# Mutational analysis of a nanobody against a GNAT family acetyltransferase

The target is an acetyltransferase (GNAT) family protein from Dokdonia pacifica: MSEIVSIKENTSSYDMIYQHLKNVEGLYVPPLSTYVNLEDYSHKLSNKADTIEILFDNNLVGLAAYYNNDQYLYLSNISIEKEYLKRGYGTILINRLIEKSLLYKKKILLEVNKGNTKAIKFYKKHGFMVHKTIDDSYEMCLQ

The starting binder is a nanobody (VHH) of 112 residues: EVQLVESGGGLVQAGGSLRLSCVASGIDADSDYSAWYRQPPGNERDWVATIRYTRRGYADSVKGRFTVSRDNAKNTLYLQMNSLEPEDTATYYCWDLIDDIWGQGTLVTVSS

Here is the predicted structure of the unmutated complex.
């Protein structure tokens, strides 16, 4: 019996995205709800963003949400449910986004808090470089 | 479709102040991921300030003199420019990161 893990794109509803973000927001540095309203943020993602999704038994357990515009891909969110960490899912999500970047011939931009050294190391491992500083955060870019 | 309209530019003497506005309109319009750029006469467009939710960033040349802010109820981004110098003379543009759209610009002229 194979595991029921699937990788899909753009199949998650507002409710699935909201519930996932609510479950993981405390893992952000700083926690996501300290600087966004989760309902408004989840609505914006569901209405305007593209998503790469990891589903376990049809439950959303990993999410990369990004905006695709004329010049670049902007990664707004990449997150994994706590129980599913350390299984390589973060690498799967970022590699799928990099494949999109190569397909569309667009760079990827993201923002990460300077104190989130683990995420910064993860992005650098995948070729992202610091592009500019914005207050207490870095903007990182993959060309 | 989102549209951006800048206003508040004009002629001001060095040392003076101006407040620029950028009104975002359209379905799902907001100012959560916005920036100000400027294009001095005969030059390239330069970054001035960024707003991302509660976070703000500024170019070194404007730190301490310019302040970016927003009014979410009005979907309006502001740039308060104090202690203006002739080098601040430019057309100022607002920009939305999510949709990658620009306003038409508002001219600021700082006379000595």
């Amino acid at each position: 019996m194979s595991e029921i893990v699937s990788i899909k794109e753009n199949t998650s509803s507002y409710d699935m995205i909201y519930q996932h973000l609510k479950n993981v927001e405390g893992l952000y540095v700083p926690p996501l709800s300290t600087y966004v309203n989760l309902e408004d943020y989840s609505h914006k993602l569901s209405n305007k963003a593209d998503t790469i999704e990891i589903l376990f038994d049809n439950n959303l357990v990993g999410l990369a949400a990004y905006y695709n515009n004329d010049q670049y891909l902007y990664l707004s969110n990449i997150s994994i449910e706590k129980e599913y960490l350390k299984r390589g899912y973060g690498t799967i999500l970022i590699n799928r986004l990099i494949e999109k970047s190569l397909l569309y011939k667009k760079k990827i931009l993201l923002e990460v808090n300077k104190g989130n050294t683990k995420a910064i190391k993860f992005y650098k491992k995948h070729g992202f470089m610091v592009h500019k500083t914005i207050d207490d955060s870095y903007e990182m870019c993959l060309q | 479709e989102v549209q951006l309209v800048e206003s508040g530019g004009g002629l001001v003497q060095a040392g003076g102040s101006l407040r620029l506005s950028c009104v975002a309109s359209g379905i799902d319009a907001d100012s959560d991921y916005s920036a100000w750029y400027r294009q001095p006469p005969g030059n390239e467009r330069d970054w001035v300030a960024t707003i991302r939710y509660t976070r703000r960033g500024y170019a070194d040349s404007v730190k301490g003199r310019f302040t970016v802010s927003r009014d979410n109820a009005k979907n309006t981004l502001y740039l308060q420019m104090n202690s203006l110098e002739p080098e601040d003379t430019a057309t100022y543009y607002c920009w939305d990161l999510i949709d990658d759209i620009w306003g038409q610009g508002t001219l600021v002229t700082v006379s000595s």

The target site includes a hydrophobic patch (Y35, V36, Y41), a charged helical face (D40, H43, K44, K48), tyrosines on strands (Y67, Y72, Y74) and an acidic region (E111, D135, D136, E139). The binder's CDR1 initially meets the lysines and Y74, CDR2 spans the hydrophobic patch and the acidic region, and CDR3 covers the strand tyrosines and reaches K48. Numbering is sequential along each chain and follows no antibody scheme.

All structures and binding outcomes here are computed predictions, not measurements. Each trial mutates the running best, which is replaced only when a variant improves on it.

## Trial 1: T54->N and R56->Y

Bearing T54->N and R56->Y, the binder is predicted to bind less strongly. Its residue 54 still rests against target Y35, and residue 56 still only grazes target I134 and D135, so the contacts do not explain the loss.

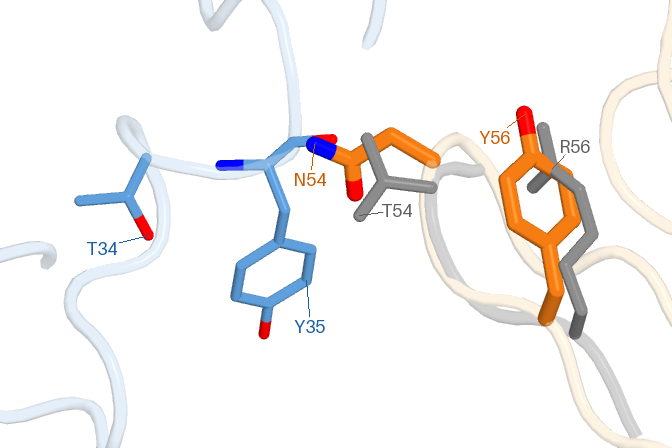
T54->N and R56->Y near target T34 and Y35, with old side chains in gray, new ones in orange and target residues in blue. Each close-up shows one of several predicted models, with close polar atoms joined by dashes; the discussion ignores those that don't recur across predictions.

## Trial 2: R55->I and R56->N

With R55->I and R56->N, the modelled interaction suffers. Binder R55 ordinarily forms salt bridges with target E111 and D136 and a hydrogen bond to S137, none of which an isoleucine side chain can supply. This is a plausible cause, but the variant cannot be placed reliably and carries a second mutation.

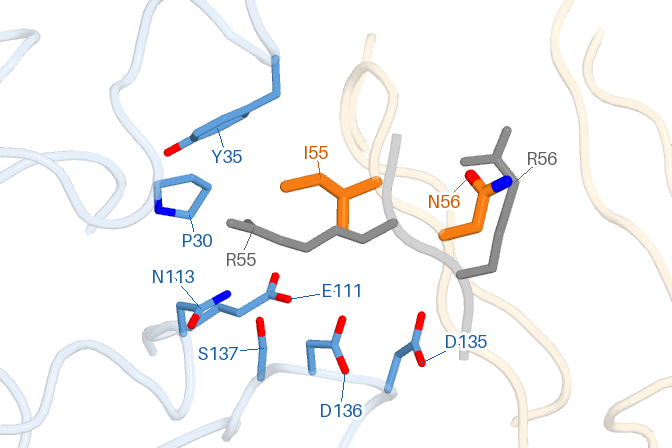
R55->I and R56->N with target Y35, E111, D135, D136 and S137.

## Trial 3: D28->E and R52->Y

D28->E with R52->Y appears highly detrimental to predicted binding. In the running best, D28 lies against target K48, while R52 pairs with target E111 and E139. No dependable pose emerges for the variant, though removing a positive charge from this acidic region seems more disruptive than lengthening an aspartate.

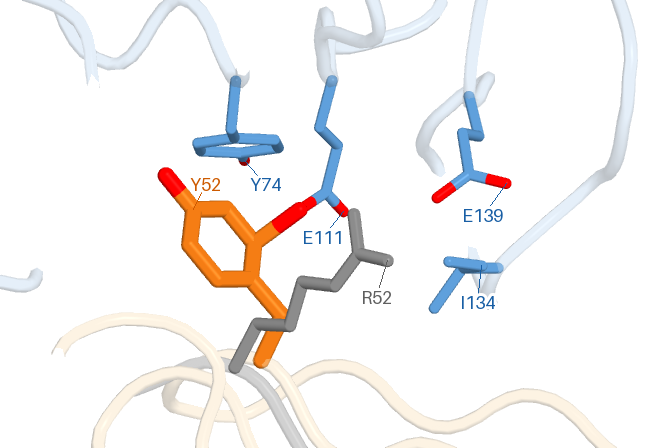
R52->Y with target Y74, E111, I134 and E139.

## Trial 4: A29->G

A29->G is expected to make the binder superior to the running best, and is carried forward. The alanine has no stable contact, and the glycine only brushes target D40 and K44. Nearby, binder D30 exchanges its salt bridge with target K44 for a backbone hydrogen bond. Glycine's flexibility may let CDR1 settle more favorably, even though CDR2 gives up contacts with target Y41 and S137.

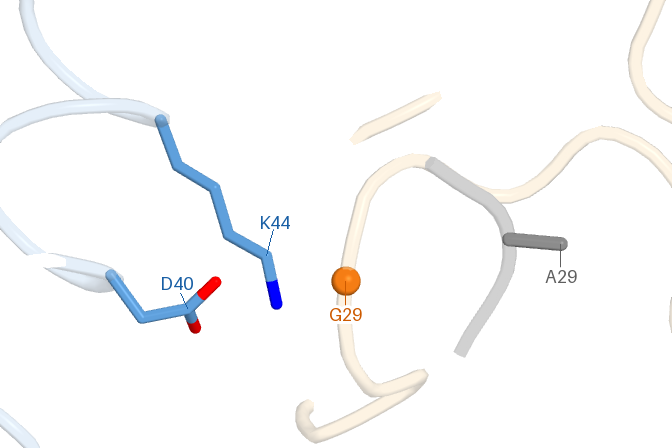
A29->G near target D40 and K44, with the old binder laid onto the new pose.

## Trial 5: I98->W

The I98->W variant is computed to bind far less tightly than the running best. Binder I98 sits against target K48 and Y67, where an indole ring is probably too bulky, although no trustworthy pose is available to confirm this.

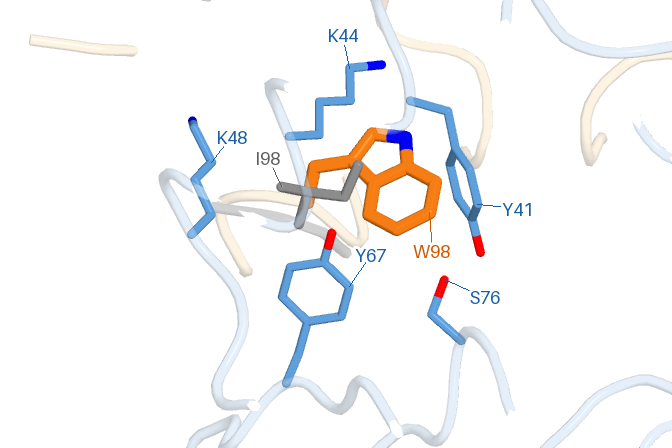
I98->W with target Y41, K44, K48, Y67 and S76.

## Trial 6: D32->E and Y53->F

According to the prediction, D32->E and Y53->F make the binder much better at holding the target, and both are retained. Binder D32 pairs with target K44 but lies near the like charge of D40; the longer E32 instead hydrogen-bonds to target S76. Binder F53, lacking the hydroxyl, adds target Y41 to its contacts with Y35 and V36, and CDR1 gains backbone hydrogen bonds to the helical face. Either mutation, or both, could account for the gain.

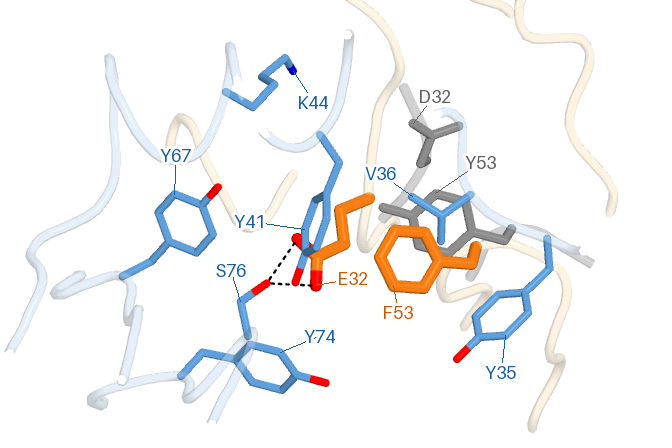
D32->E and Y53->F with target Y35, V36, Y41, K44 and S76.

## Trial 7: Y33->A and F53->D

Carrying Y33->A and F53->D, the binder is predicted to bind far less strongly. Its Y33 normally lies on target Y74 and hydrogen-bonds to E139, while its F53 covers the hydrophobic patch. The variant's placement is uncertain, but removing two rings and offering a charge to a nonpolar surface is likely costly.

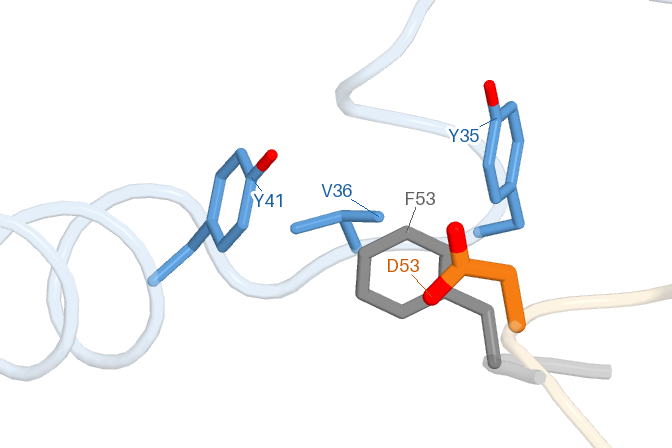
F53->D near target Y35, V36 and Y41, with the variant laid onto the earlier design's pose.

## Trial 8: F53->L

The computed interaction between the target and the F53->L variant suffers. Leucine keeps target Y35 and V36 but misses Y41, and binder R55 loses its contact with Y35. Hydrophobicity alone thus seems insufficient: spanning the patch apparently takes the reach of a phenyl ring.

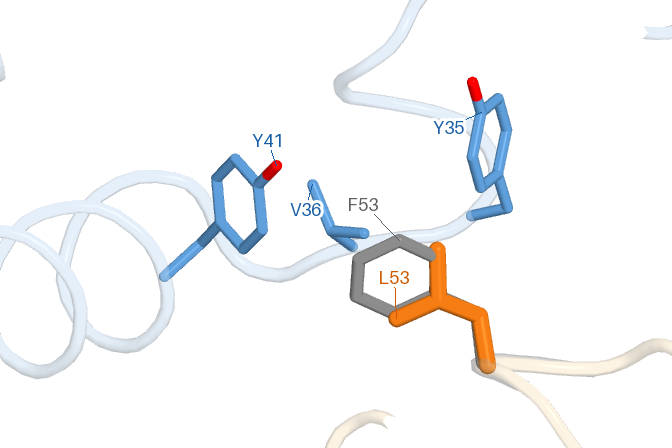
F53->L with target Y35, V36 and Y41.

## Trial 9: L97->K and D100->S

L97->K with D100->S appears strongly detrimental in the model. Binder K97 gains a salt bridge with target E139 but abandons the leucine's contact with Y67. Binder S100 lacks the aspartate's hydrogen bond to the backbone of target D70, and CDR1 loses hydrogen bonds to the helical face. A new ion pair evidently need not repay losses elsewhere.

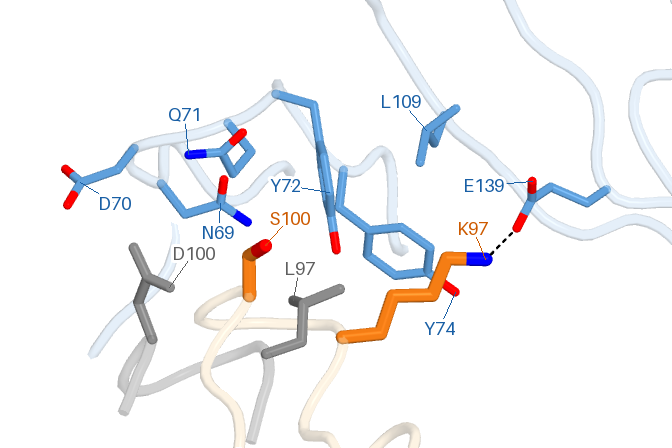
L97->K and D100->S with target N69, D70, Q71, Y72, Y74 and E139.

## Trial 10: D30->N and G57->S

D30->N and G57->S are expected to leave the binder far inferior to the running best. Binder N30 removes a like-charge pairing with target D40, but the backbone hydrogen bond to target K44 disappears. Binder S57 presses on target I134, while binder D28, Y33 and R55 each lose a contact. Either mutation may disturb how the loops sit.

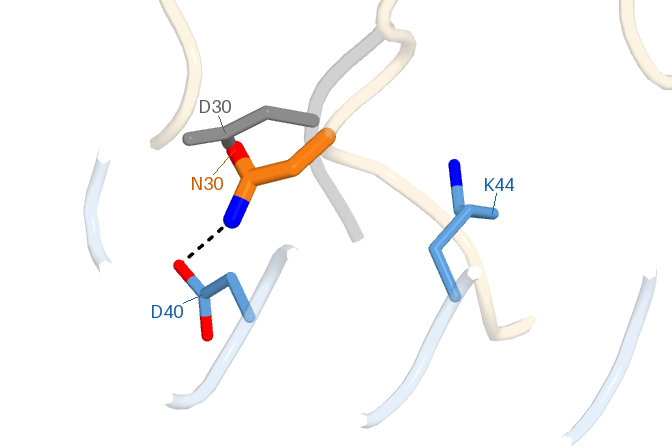
D30->N with target D40 and K44.

## Trial 11: D28->T and F53->G

With D28->T and F53->G, the modelled complex is much less tight than that of the running best. Binder D28 ordinarily hydrogen-bonds to target H43 and K44, and glycine at 53 has no side chain for the hydrophobic patch. Both changes may matter, but the variant yields no reliable structure.

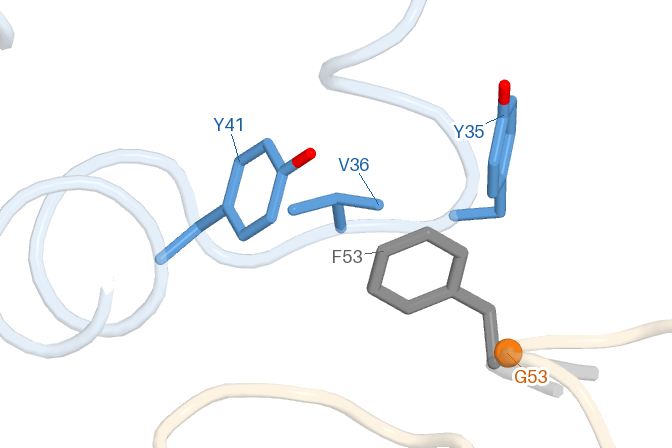
F53->G near target Y35, V36 and Y41, with the variant laid onto the earlier design's pose.

## Trial 12: S31->P and T50->S

The prediction is that S31->P and T50->S make the binder better at holding the target, so both are carried forward. The old residues only skim target K44 and I134, respectively, and the new ones make no lasting contact. The benefit is presumably indirect, perhaps through proline stiffening CDR1. Binder W95 and L97 regain contacts with target Y72 and N69, although binder Y33 loses its hydrogen bond to target E139.

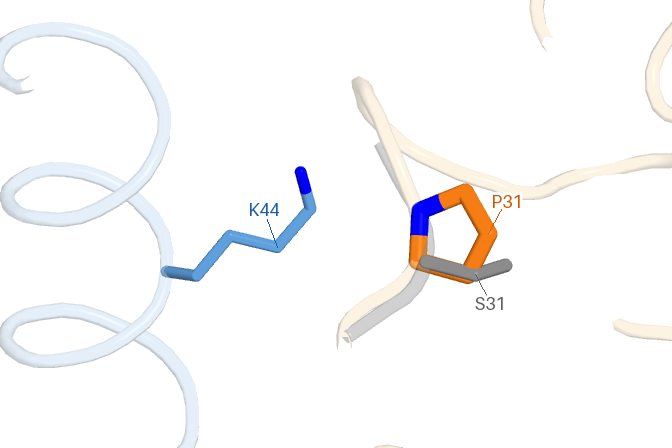
S31->P beside target K44.

## Trial 13: I98->V and D99->N

Bearing I98->V and D99->N, the binder has roughly unchanged predicted strength, and neither mutation is kept. Valine loses target K44 but retains K48 and Y67, while asparagine replaces the salt bridge to K48 with a hydrogen bond. These similar contacts seem to suffice.

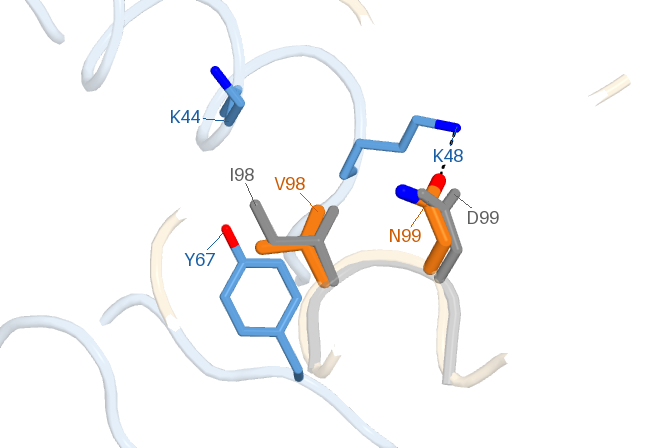
I98->V and D99->N with target K44, K48 and Y67.

## Trial 14: W95->L

The predicted interaction suffers with W95->L. Tryptophan lies against target Y72, which leucine scarcely reaches. Binder L97 picks up contact with Y72, but apparently cannot stand in for the broad aromatic surface.

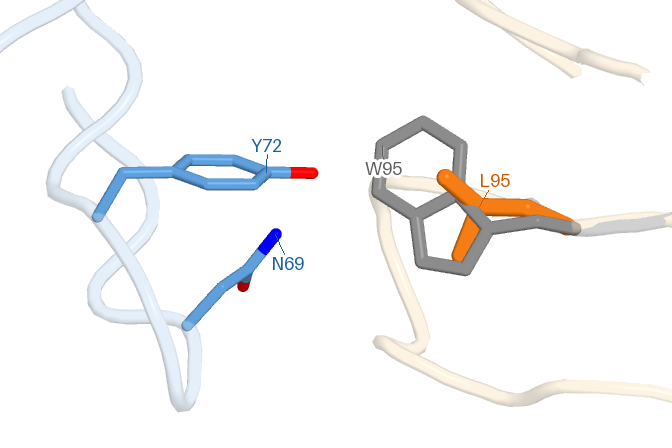
W95->L with target N69 and Y72.

## Trial 15: T54->K and I98->V

T54->K with I98->V appears inconsequential for computed binding, so the running best stands. Binder K54 meets target Y35 more fully than threonine does, and V98 preserves the contacts with target K44, K48 and Y67. Packing lost by binder R52 and W95 may offset any gain.

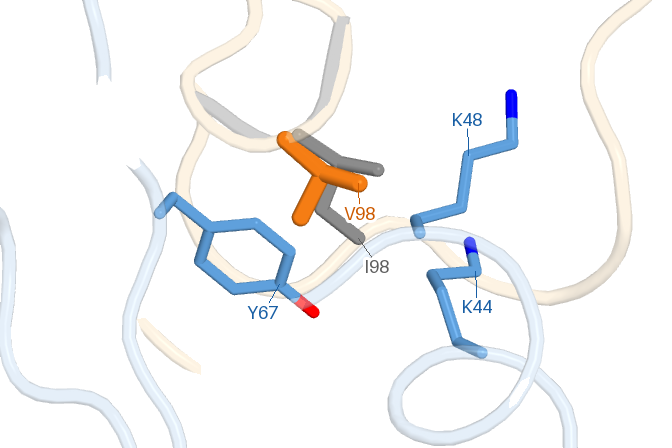
I98->V with target K44, K48 and Y67.

## Trial 16: F53->N and R56->K

In terms of predicted binding, F53->N and R56->K make the binder greatly inferior to the running best. The small, polar N53 retains only Y35 of the target's hydrophobic patch. Binder R56 by now makes backbone hydrogen bonds with target D135, which K56 loses despite its conserved charge. Both losses plausibly contribute.

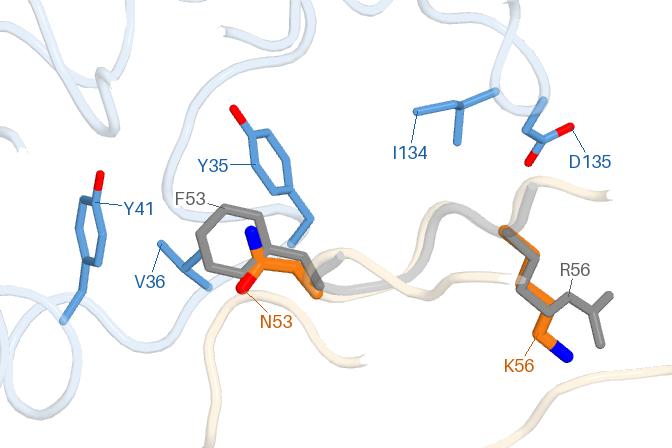
F53->N and R56->K with target Y35, V36, Y41, I134 and D135.

## Trial 17: G29->V and P31->D

The variant with G29->V and P31->D is modelled to bind far less tightly than the running best. Binder V29 makes no stable contact, while D31 pairs with target K44 but approaches the like charge of D40. Binder D28 also gains a salt bridge to K44, yet it and D30 lose hydrogen bonds to the helical face, suggesting that loop shape outweighs added ion pairs.

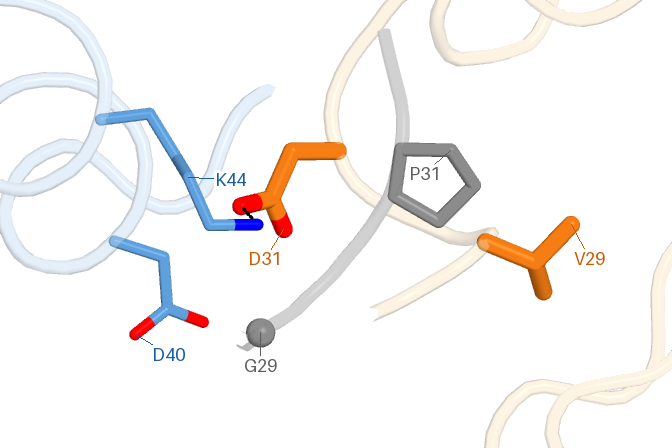
G29->V and P31->D with target D40 and K44.

## Trial 18: G29->A and R55->L

According to the prediction, G29->A and R55->L make the binder much worse at holding the target. Leucine touches target E111 but forfeits the arginine's bonds to E111, D136 and S137. Alanine reverses the favorable mutation of trial 4, and CDR1 loses hydrogen bonds to target H43 and D40, so the cost is probably shared.

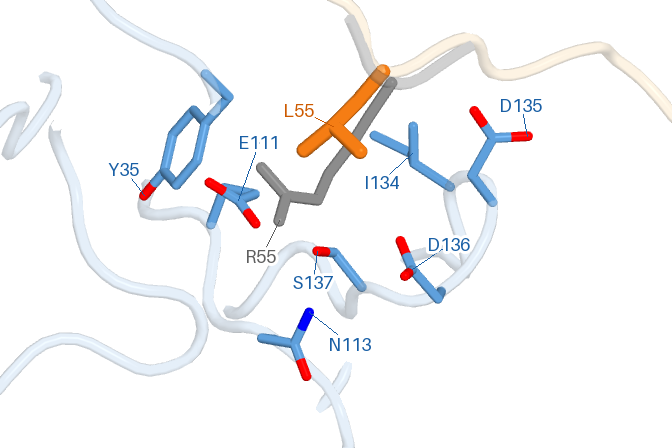
R55->L with target Y35, E111, D136 and S137.

## The design with A29->G, S31->P, D32->E, T50->S and Y53->F

The overall best arises in trial 12 and is predicted to bind far better than the start, with a confidently modelled interface: EVQLVESGGGLVQAGGSLRLSCVASGIDGDPEYSAWYRQPPGNERDWVASIRFTRRGYADSVKGRFTVSRDNAKNTLYLQMNSLEPEDTATYYCWDLIDDIWGQGTLVTVSS

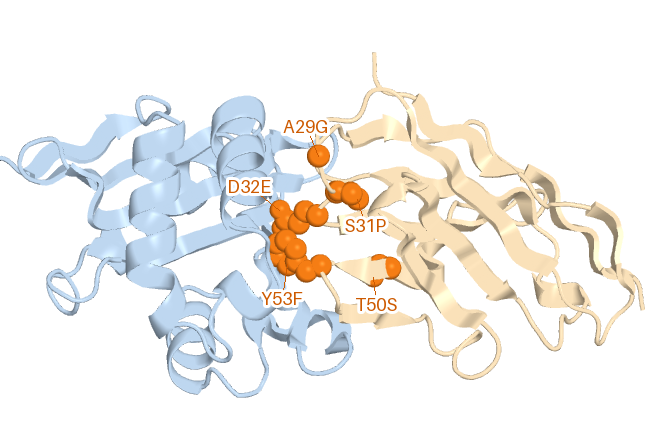
The final complex, with the target in pale blue, the binder in pale orange and side chains that differ from the start as orange spheres.

In CDR2, the predictions favor phenylalanine at binder position 53, spanning target Y35, V36 and Y41. They also favor arginines at binder positions 52 and 55 against the acidic region, with R56 bonding to target D135, although the evidence for these arginines comes from paired mutations.

In CDR1, the favored binder has glycine at 29 and, less certainly, proline at 31 and glutamate at 32. Its D28 and D30 hydrogen-bond to the helical face, and its Y33 rests on target Y74. In CDR3, binder W95 and L97 cover the strand tyrosines, position 98 suits isoleucine or valine, and position 99 offers target K48 an aspartate or asparagine.

The predictions argue against smaller or polar replacements for binder F53, tryptophan at 98, leucine at 95, loss of the CDR2 arginines, and salt bridges gained at the expense of the hydrogen bonds that seat CDR1.